User: The target is the flagellar biosynthesis protein FlgN from Clostridiaceae: MLLELKHIMEEEYTVLKKLLEALREQNRYLVRREAFNLDKIVKILEERSKNVALLEMKRRKLTKNRPMREIIEEAKDDNLKKIYEDIVEVLQKMQFQKDTNEALIKHGMIFTHQMLRALNPNVEAKTYNSIGRSR

The starting nanobody, numbered sequentially rather than by an antibody scheme, is: QLQLVESGGGLVQAGGSMRLSCAASGSISGYVMGWHRQAPGKQRELVAAIGRSPFIYDDSVKGRFTISRDNTKNTVYLQMNSLKVEDTAVYYCARFSLYDPDGDYWGQGTQVTVSS

Backbone model:
């Protein structure tokens, strides 16, 4: 269990860093009003978010949904504790970046997509109102 | 405090179909939602999970069950086809926290009984 848990968490950390990178790219496209790149980055965000969720469910199944702090305390393994702390740090950075991007979306990008659709009705934007949410 | 309420369970013959619903008292937009089940004497197990689209099904239900959501109604669904006796369980809806399970919300469960 412990070795497999570390592998899942290391994989998750790697994908979380890639998701954070994509959120930072999304921020750049929002600031620069790069409408076509916004459509592309939404698909990347969706794919990486799905990969994170898959690893989350795999971890939860392996640990039988036990709190991670209990598992880390019982294992007394410095490497596991380090991986956990790294994941928590990346999640905090991601939440901040996601909130920043959502504020920018609320203020700006719906009009741009509507204008592009009016000028070229054969181009479909797949972005709705916010990243990572169903509509 | 978010509340999740499952409905649609009951008795069904093997080979039949059933649709479960999970109504949330608040917004589920942006959250991963899931269905779990717990058979008598067994541990609760993940059946299916959905983000923006479905992304996991347990191997035992793949091709037979479909998870879906309607965020405007704050509702998650589980369509169950080709039901088997081994699908008999209490089915629970969940809204998953970002990482640690301590922040998850769970419904009270709905019984599904599949007779041969």
């Amino acid at each position: 269990m412990l070795l497999e848990l570390k592998h899942i968490m290391e994989e998750e950390y790697t994908v979380l860093k890639k998701l954070l990178e994509a959120l930072r790219e999304q921020n750049r496209y929002l600031v620069r009003r790069e409408a076509f790149n916004l459509d592309k980055i939404v698909k990347i965000l969706e794919e990486r978010s799905k990969n994170v969720a898959l690893l989350e469910m795999k971890r939860r199944k392996l640990t039988k949904n036990r709190p991670m702090r209990e598992i880390i305390e019982e294992a007394k393994d410095d490497n596991l504790k380090k991986i956990y702390e790294d994941i928590v740090e990346v999640l905090q950075k991601m939440q901040f970046q996601k909130d920043t991007n959502e504020a920018l979306i609320k203020h700006g990008m719906i009009f741009t997509h509507q204008m592009l659709r009016a000028l070229n009705p054969n181009v479909e934007a797949k972005t709705y109102n916010s990243i990572g949410r169903s509509r | 405090q978010l509340q999740l309420v499952e409905s649609g369970g009951g008795l069904v013959q093997a080979g039949g179909s059933m649709r479960l619903s999970c109504a949330a008292s608040g917004s589920i937009s942006g959250y991963v939602m899931g269905w779990h089940r717990q058979a008598p004497g067994k541990q609760r197990e993940l059946v299916a999970a959905i983000g923006r689209s479905p992304f996991i099904y347990d191997d035992s239900v793949k091709g037979r069950f479909t998870i879906s959501r309607d965020n405007t109604k704050n509702t998650v669904y589980l369509q169950m086809n080709s039901l088997k006796v081994e699908d008999t369980a209490v089915y629970y809806c969940a809204r998953f926290s970002l990482y640690d399970p301590d922040g998850d919300y769970w419904g009270q469960g709905t019984q599904v009984t599949v007779s041969s």

Expert: All structures and binding changes here are predicted by a computational model, not measured.

User: What happens with Pro101Asn + Asp104Ser in the binder?

Expert: Both sit in CDR3, where Pro101 rests against target Arg60, Asn65 and Arg66, and Asp104 forms a salt bridge with that same arginine. The variant is predicted to weaken binding greatly. It has no reliable pose, but losing a rigid proline and a charge pair together plausibly loosens the loop.

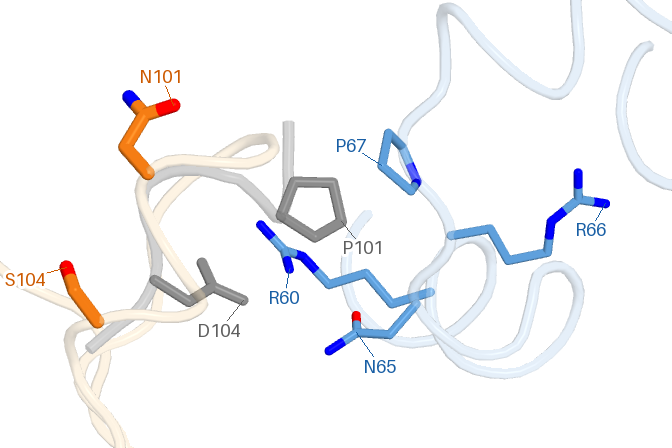
Pro101Asn + Asp104Ser is overlaid on the starting pose, with old side chains gray, new ones orange, and target Arg60, Asn65, Arg66 and Pro67 blue. Throughout, dashed lines are the polar contacts of just the one model drawn; the text counts only contacts that most of the models share.

User: What about Tyr99Asp?

Expert: This CDR3 tyrosine contacts target Glu12, Glu56, Arg59, Tyr84, Ile87 and Leu91, and its backbone hydrogen-bonds to Arg59 and Arg60. Predicted binding is much weaker than for the starting design. No dependable placement emerges; a small acid probably suits this partly hydrophobic pocket poorly, especially beside two glutamates.

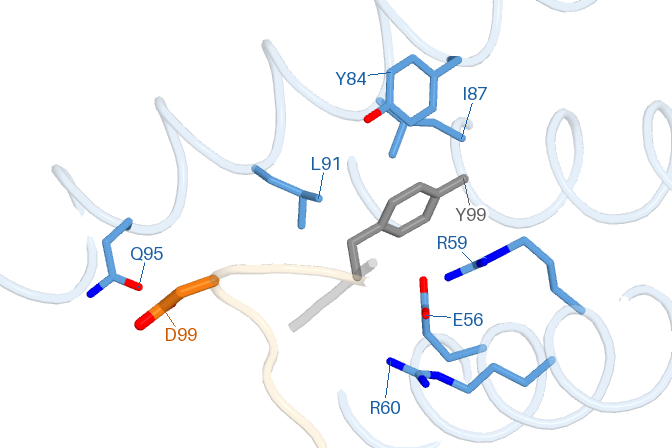
Tyr99Asp is laid onto the starting pose among target Glu56, Arg59, Tyr84, Ile87 and Leu91.

User: And Asp104Arg?

Expert: This replaces the acid that pairs with target Arg60, and it is expected to reduce affinity sharply. The new geometry is uncertain, but the likely cause is an attraction turned into repulsion between two arginines.

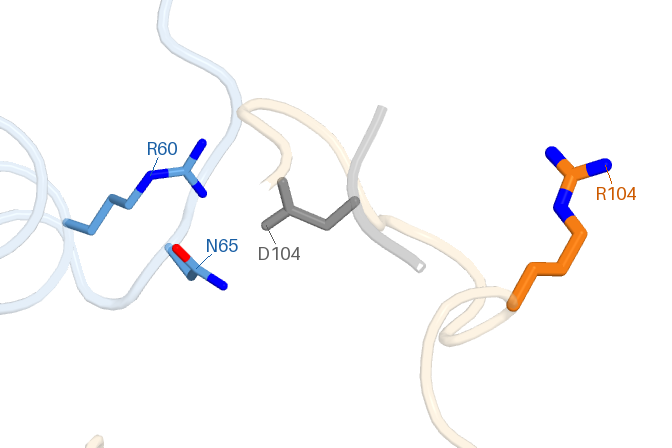
Asp104Arg is superimposed on the starting pose near target Arg60 and Asn65.

User: How does Arg52His + Phe55Asn fare?

Expert: In CDR2, Arg52 only grazes target Val42, Glu46 and Ser134, while Phe55 lies along a target helix at Lys50, Ala53, Leu54 and Met57. The pair badly underperforms the starting design in silico and cannot be placed reliably. Asparagine would cover that largely nonpolar surface poorly, though the histidine may also contribute.

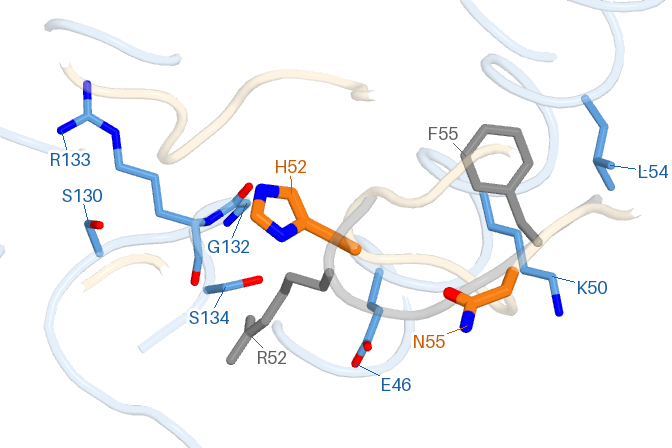
Arg52His + Phe55Asn is overlaid on the starting pose beside target Glu46, Lys50, Leu54 and Ser134.

User: What does Tyr99Arg do?

Expert: It takes the ring away from target Tyr84, Ile87 and Leu91, and is predicted to weaken binding severely. There is no trustworthy pose to inspect. Despite the nearby target glutamates, the pocket seems no more hospitable to a positive charge than to a negative one.

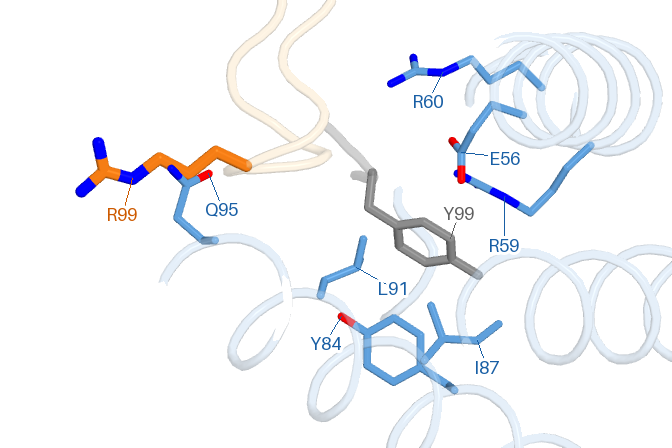
Tyr99Arg is set onto the starting pose with target Glu56, Arg59, Arg60, Tyr84 and Leu91.

User: And Arg52Tyr + Tyr99Arg?

Expert: Binder Arg52 lightly brushes the target around Glu46, whereas Tyr99 occupies the pocket. Predicted binding is weaker than for the starting design. The drop is less severe than with Tyr99Arg alone, so Tyr52 may compensate somewhat, but without a settled pose the contacts cannot say how.

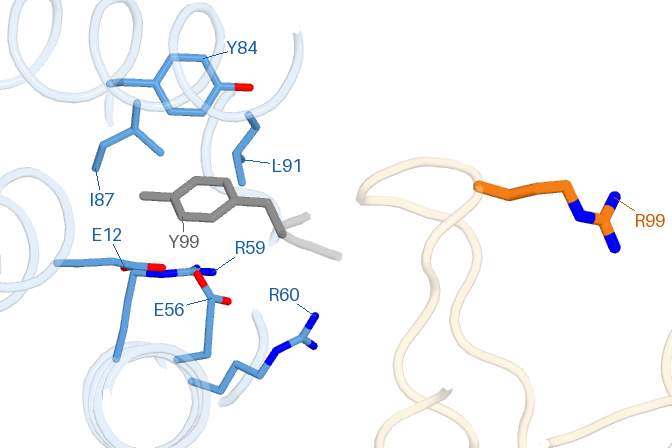
The Tyr99Arg mutation of this pair is overlaid on the starting pose near target Glu12, Glu56, Arg59 and Tyr84.

User: What comes of Leu98Gln + Asp102Pro?

Expert: In CDR3, Leu98 has marginal contact with target Glu56 and Leu91, while Asp102 leans on target Pro67 and forms a salt bridge with target Arg69. The combination is expected to hurt considerably, and its binding mode is unresolved. Proline cannot keep the charge pair and may distort the loop, but its effect is not separated from the glutamine's.

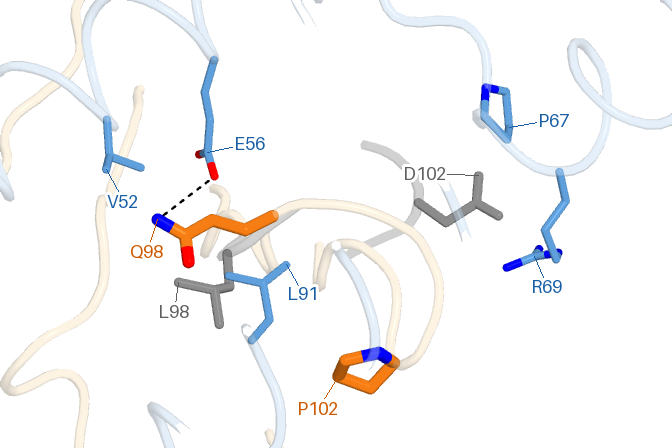
Leu98Gln + Asp102Pro appears with target Val52, Glu56, Pro67, Arg69 and Leu91.

User: How about Asp100Arg?

Expert: Asp100, also in CDR3, hydrogen-bonds to the backbone of target Met68. The mutation is expected to reduce affinity substantially. No convincing pose results, though a long, positive side chain would probably lose that bond and sit uncomfortably near target Arg69.

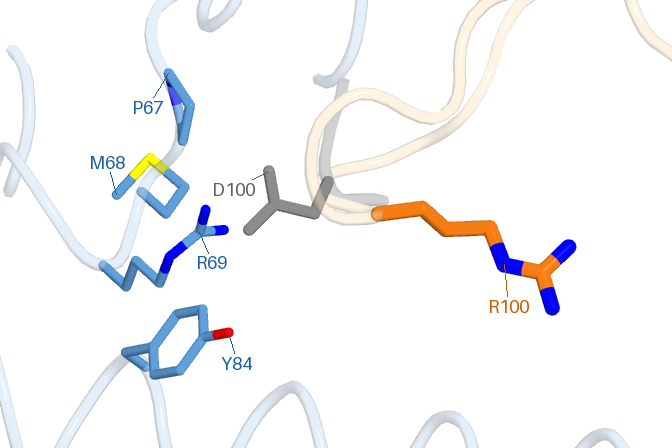
Asp100Arg is laid onto the starting pose beside target Pro67, Met68, Arg69 and Tyr84.

User: What is predicted for Phe55Met + Asp102Tyr?

Expert: Phe55 covers the target helix around Ala53 and Leu54, and Asp102 pairs with target Arg69. Predicted binding is far weaker, so the starting sequence remains the best design so far. With the placement in doubt, the lost ring, the lost charge or both could be responsible.

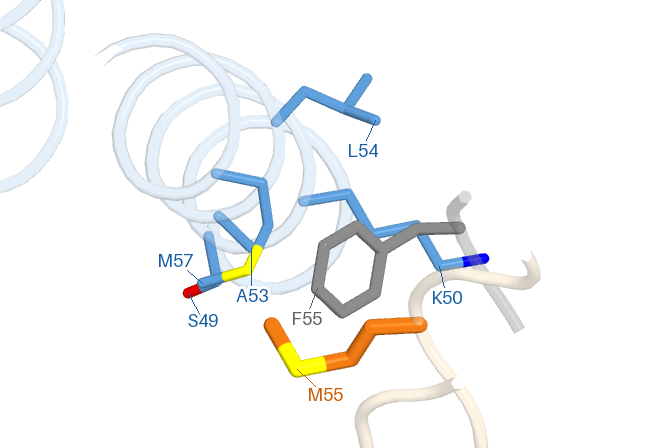
The Phe55Met mutation is shown with target Ser49, Lys50, Ala53, Leu54 and Met57.

User: And Tyr99Leu + Asp102Glu?

Expert: Tyr99 sits in the pocket lined by target Tyr84, Ile87 and Leu91, and Asp102 meets target Pro67 and Arg69. This variant is predicted to strengthen binding and becomes the best design so far.

Leu99 keeps those three hydrophobic partners, with backbone hydrogen bonds to target Glu56 and Arg59, and binder Glu102 preserves the proline contact and the salt bridge. Elsewhere, binder Arg52 settles against target Glu46, while binder Leu46 leaves target Met57 and Asp100 loses its bond to target Met68. Conserving nonpolar character at 99 and negative charge at 102 probably explains why the pair is tolerated, but the contacts do not clearly explain the gain.

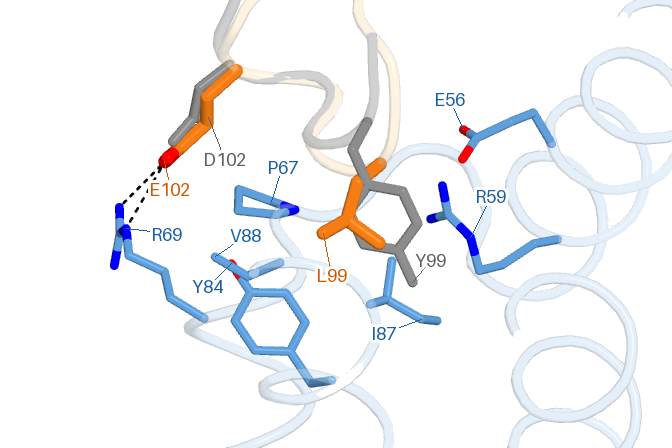
Tyr99Leu + Asp102Glu is shown among target Glu56, Arg59, Pro67, Arg69, Tyr84 and Ile87.

User: Building on that, what does Phe55Leu + Leu99Thr do?

Expert: Phe55 now touches target Lys50, Ala53 and Leu54, and Leu99 holds its three pocket partners. The variant underperforms the best design so far in silico and is dropped. Leu55 keeps the same neighbors, but Thr99 loses target Tyr84 and Ile87, along with the backbone bond to Arg59. A new salt bridge from binder Arg52 to target Glu46 appears insufficient to compensate. The smaller, more polar threonine is the likelier cause, although it is not tested alone.

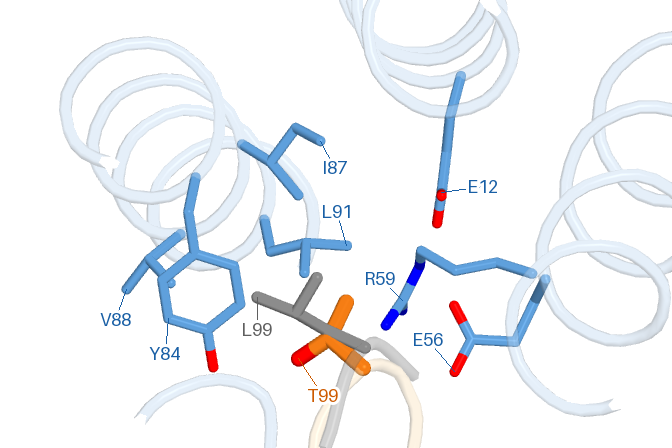
The Leu99Thr mutation appears with target Glu56, Arg59, Tyr84, Ile87 and Leu91.

User: What about Pro101Trp + Glu102Val?

Expert: Pro101 lies against target Arg60 and Asn65, and binder Glu102 engages target Pro67 and Arg69. The pair is expected to hurt greatly and is not kept. It yields no credible pose; tryptophan may crowd the loop, and valine cannot supply a salt bridge.

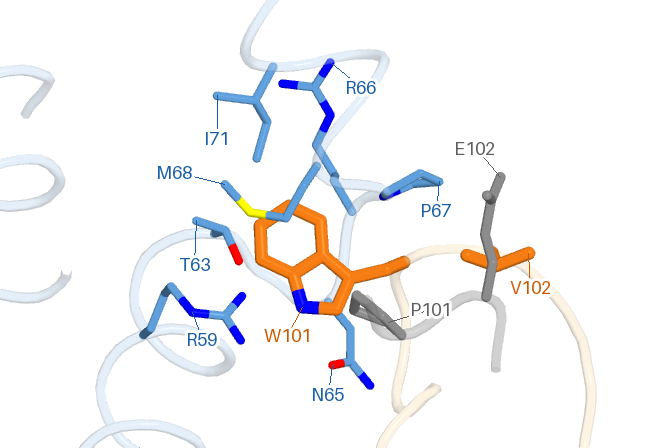
Pro101Trp + Glu102Val is overlaid on the earlier design's pose near target Arg59, Asn65, Arg66, Pro67 and Met68.

User: How does Val32Ile + Gly51Phe fare?

Expert: Val32 in CDR1 just reaches target Ala53, and Gly51 in CDR2 has no consistent target contact. This variant is expected to enhance affinity greatly, and both mutations are carried forward.

Ile32 now presses against target Ala53 and Glu56, and Phe51 covers target Ser49, Val52 and Ala53. Binder Ser29 gains a hydrogen bond to the target's Glu102, and Arg52 reaches target Leu45. Binder Phe96 shifts from target Met57 to Arg60, while Ile56 loses target Leu54. The added nonpolar bulk probably fills empty space around the small target Ala53, though neither mutation can take the credit alone.

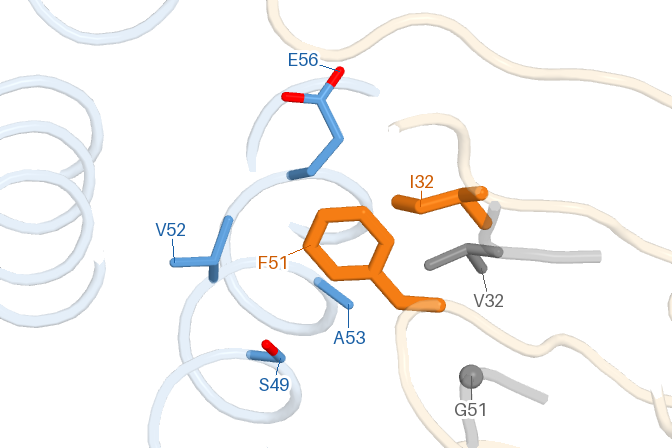
Val32Ile + Gly51Phe is shown facing target Ser49, Val52, Ala53 and Glu56.

User: What happens with Ser97Val?

Expert: This CDR3 serine hydrogen-bonds through its backbone to target Arg60. Predicted binding is weaker than for the best design so far, so serine stays. Valine retains the backbone bond, but other contacts move: binder Ser29, Phe51 and Arg52 lose target Glu102, Val52 and Leu45, respectively. Meanwhile, Arg52 gains a salt bridge to target Glu46 and Phe96 regains target Met57. The branched side chain may nudge the binder out of position, but the local contacts offer no clear explanation.

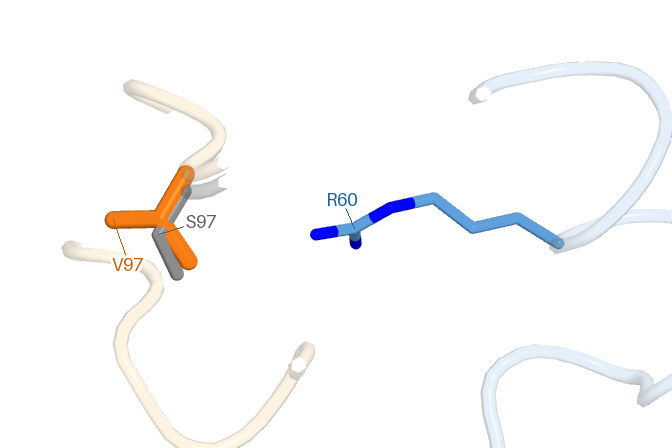
Ser97Val is shown next to target Arg60.

User: And Leu98Arg + Leu99Tyr?

Expert: Leu98 by now nestles against target Val52, Glu56 and Leu91, while Leu99 contacts target Tyr84, Ile87 and Leu91. The variant is predicted to weaken binding sharply and is set aside.

Arg98 gives up the leucine's packing and lands near the target's Lys98, a like charge. Tyr99 keeps the pocket contacts and adds packing with target Glu12 and Arg59. Binder Ser29, Ile32 and Phe51 each lose a partner, although Phe96 and Ser97 gain interactions. Repulsion and lost packing at binder position 98 look like the main problem.

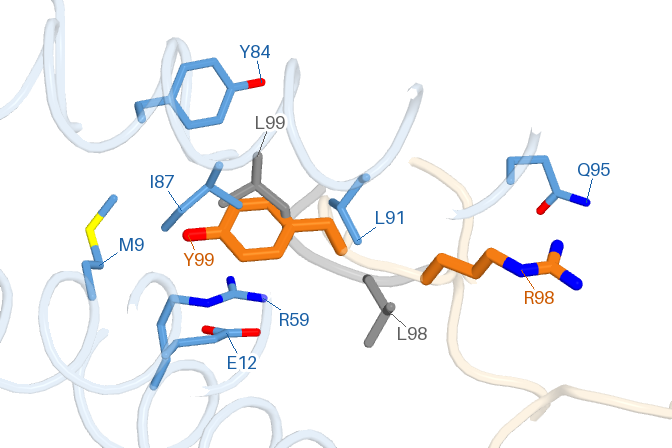
Leu98Arg + Leu99Tyr appears with target Met9, Glu12, Arg59, Tyr84, Ile87 and Leu91.

User: What does Leu99Tyr do alone?

Expert: The leucine touches target Tyr84, Ile87 and Leu91, with backbone bonds to Glu56 and Arg59. Restoring tyrosine outperforms the best design so far in silico, and the mutation is kept. The ring retains those hydrophobic partners and adds target Met9, Glu12, Arg59 and Met68. Tyr99 also hydrogen-bonds to Glu12 and keeps the backbone bond to Glu56, so it probably fills the pocket more completely while satisfying its hydroxyl.

This points to Leu98Arg as the damaging half of the previous variant. It also hints that Asp102Glu drives the gain from Tyr99Leu + Asp102Glu, although the surrounding sequence differs.

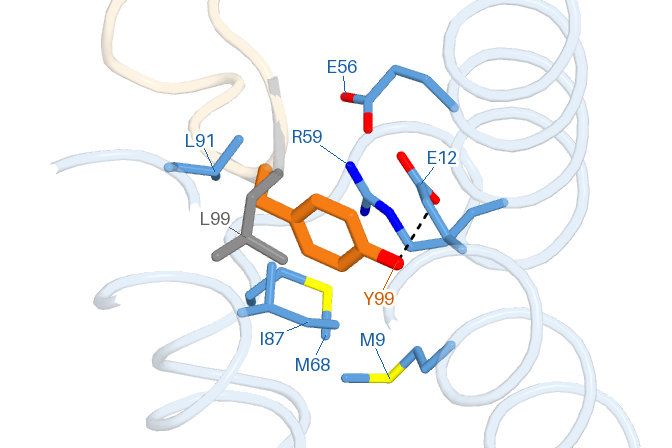
Leu99Tyr is shown among target Met9, Glu12, Glu56, Arg59, Met68, Ile87 and Leu91.

User: Which design comes out best overall?

Expert: It carries Val32Ile + Gly51Phe + Asp102Glu, with the original tyrosine back at 99. Its predicted binding is far stronger than the starting design's, and its interface is modelled with confidence.

Its sequence is: QLQLVESGGGLVQAGGSMRLSCAASGSISGYIMGWHRQAPGKQRELVAAIFRSPFIYDDSVKGRFTISRDNTKNTVYLQMNSLKVEDTAVYYCARFSLYDPEGDYWGQGTQVTVSS

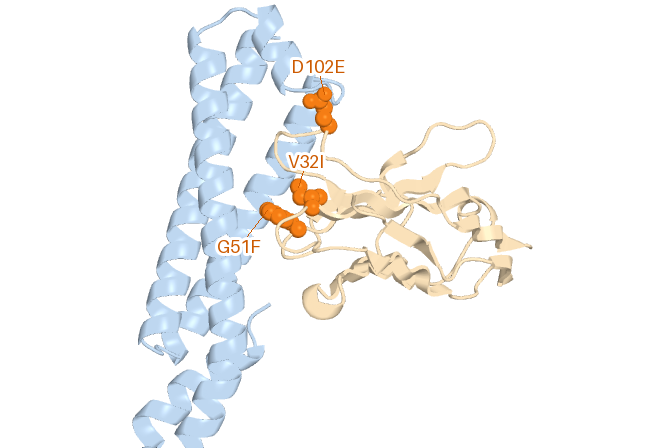
The whole final complex shows the target in pale blue and the binder in pale orange, with the Val32Ile + Gly51Phe + Asp102Glu side chains as orange spheres.

User: What does this target want from a binder?

Expert: The predictions favor a large, uncharged side chain at binder position 99, in the pocket around target Tyr84, Ile87 and Leu91. Leucine serves, but tyrosine does better in a direct comparison and also reaches target Glu12.

They also favor nonpolar cover along the target helix from Ser49 to Met57. Binder Ile32 and Phe51, introduced together, give the largest predicted gain, and Phe55, Ile56 and Leu98 extend that surface. In CDR3, the preferred design keeps Ser97 and Pro101 beside target Arg60, with acids at 102 and 104 pairing with target Arg69 and Arg60, respectively.

The predictions disfavor either charge at binder position 99, arginine at 98, 100 or 104, and valine at 97. Threonine at 99, replacing Phe55 or Pro101, and removing the acid at 102 also look unfavorable, though that evidence comes only from paired mutations.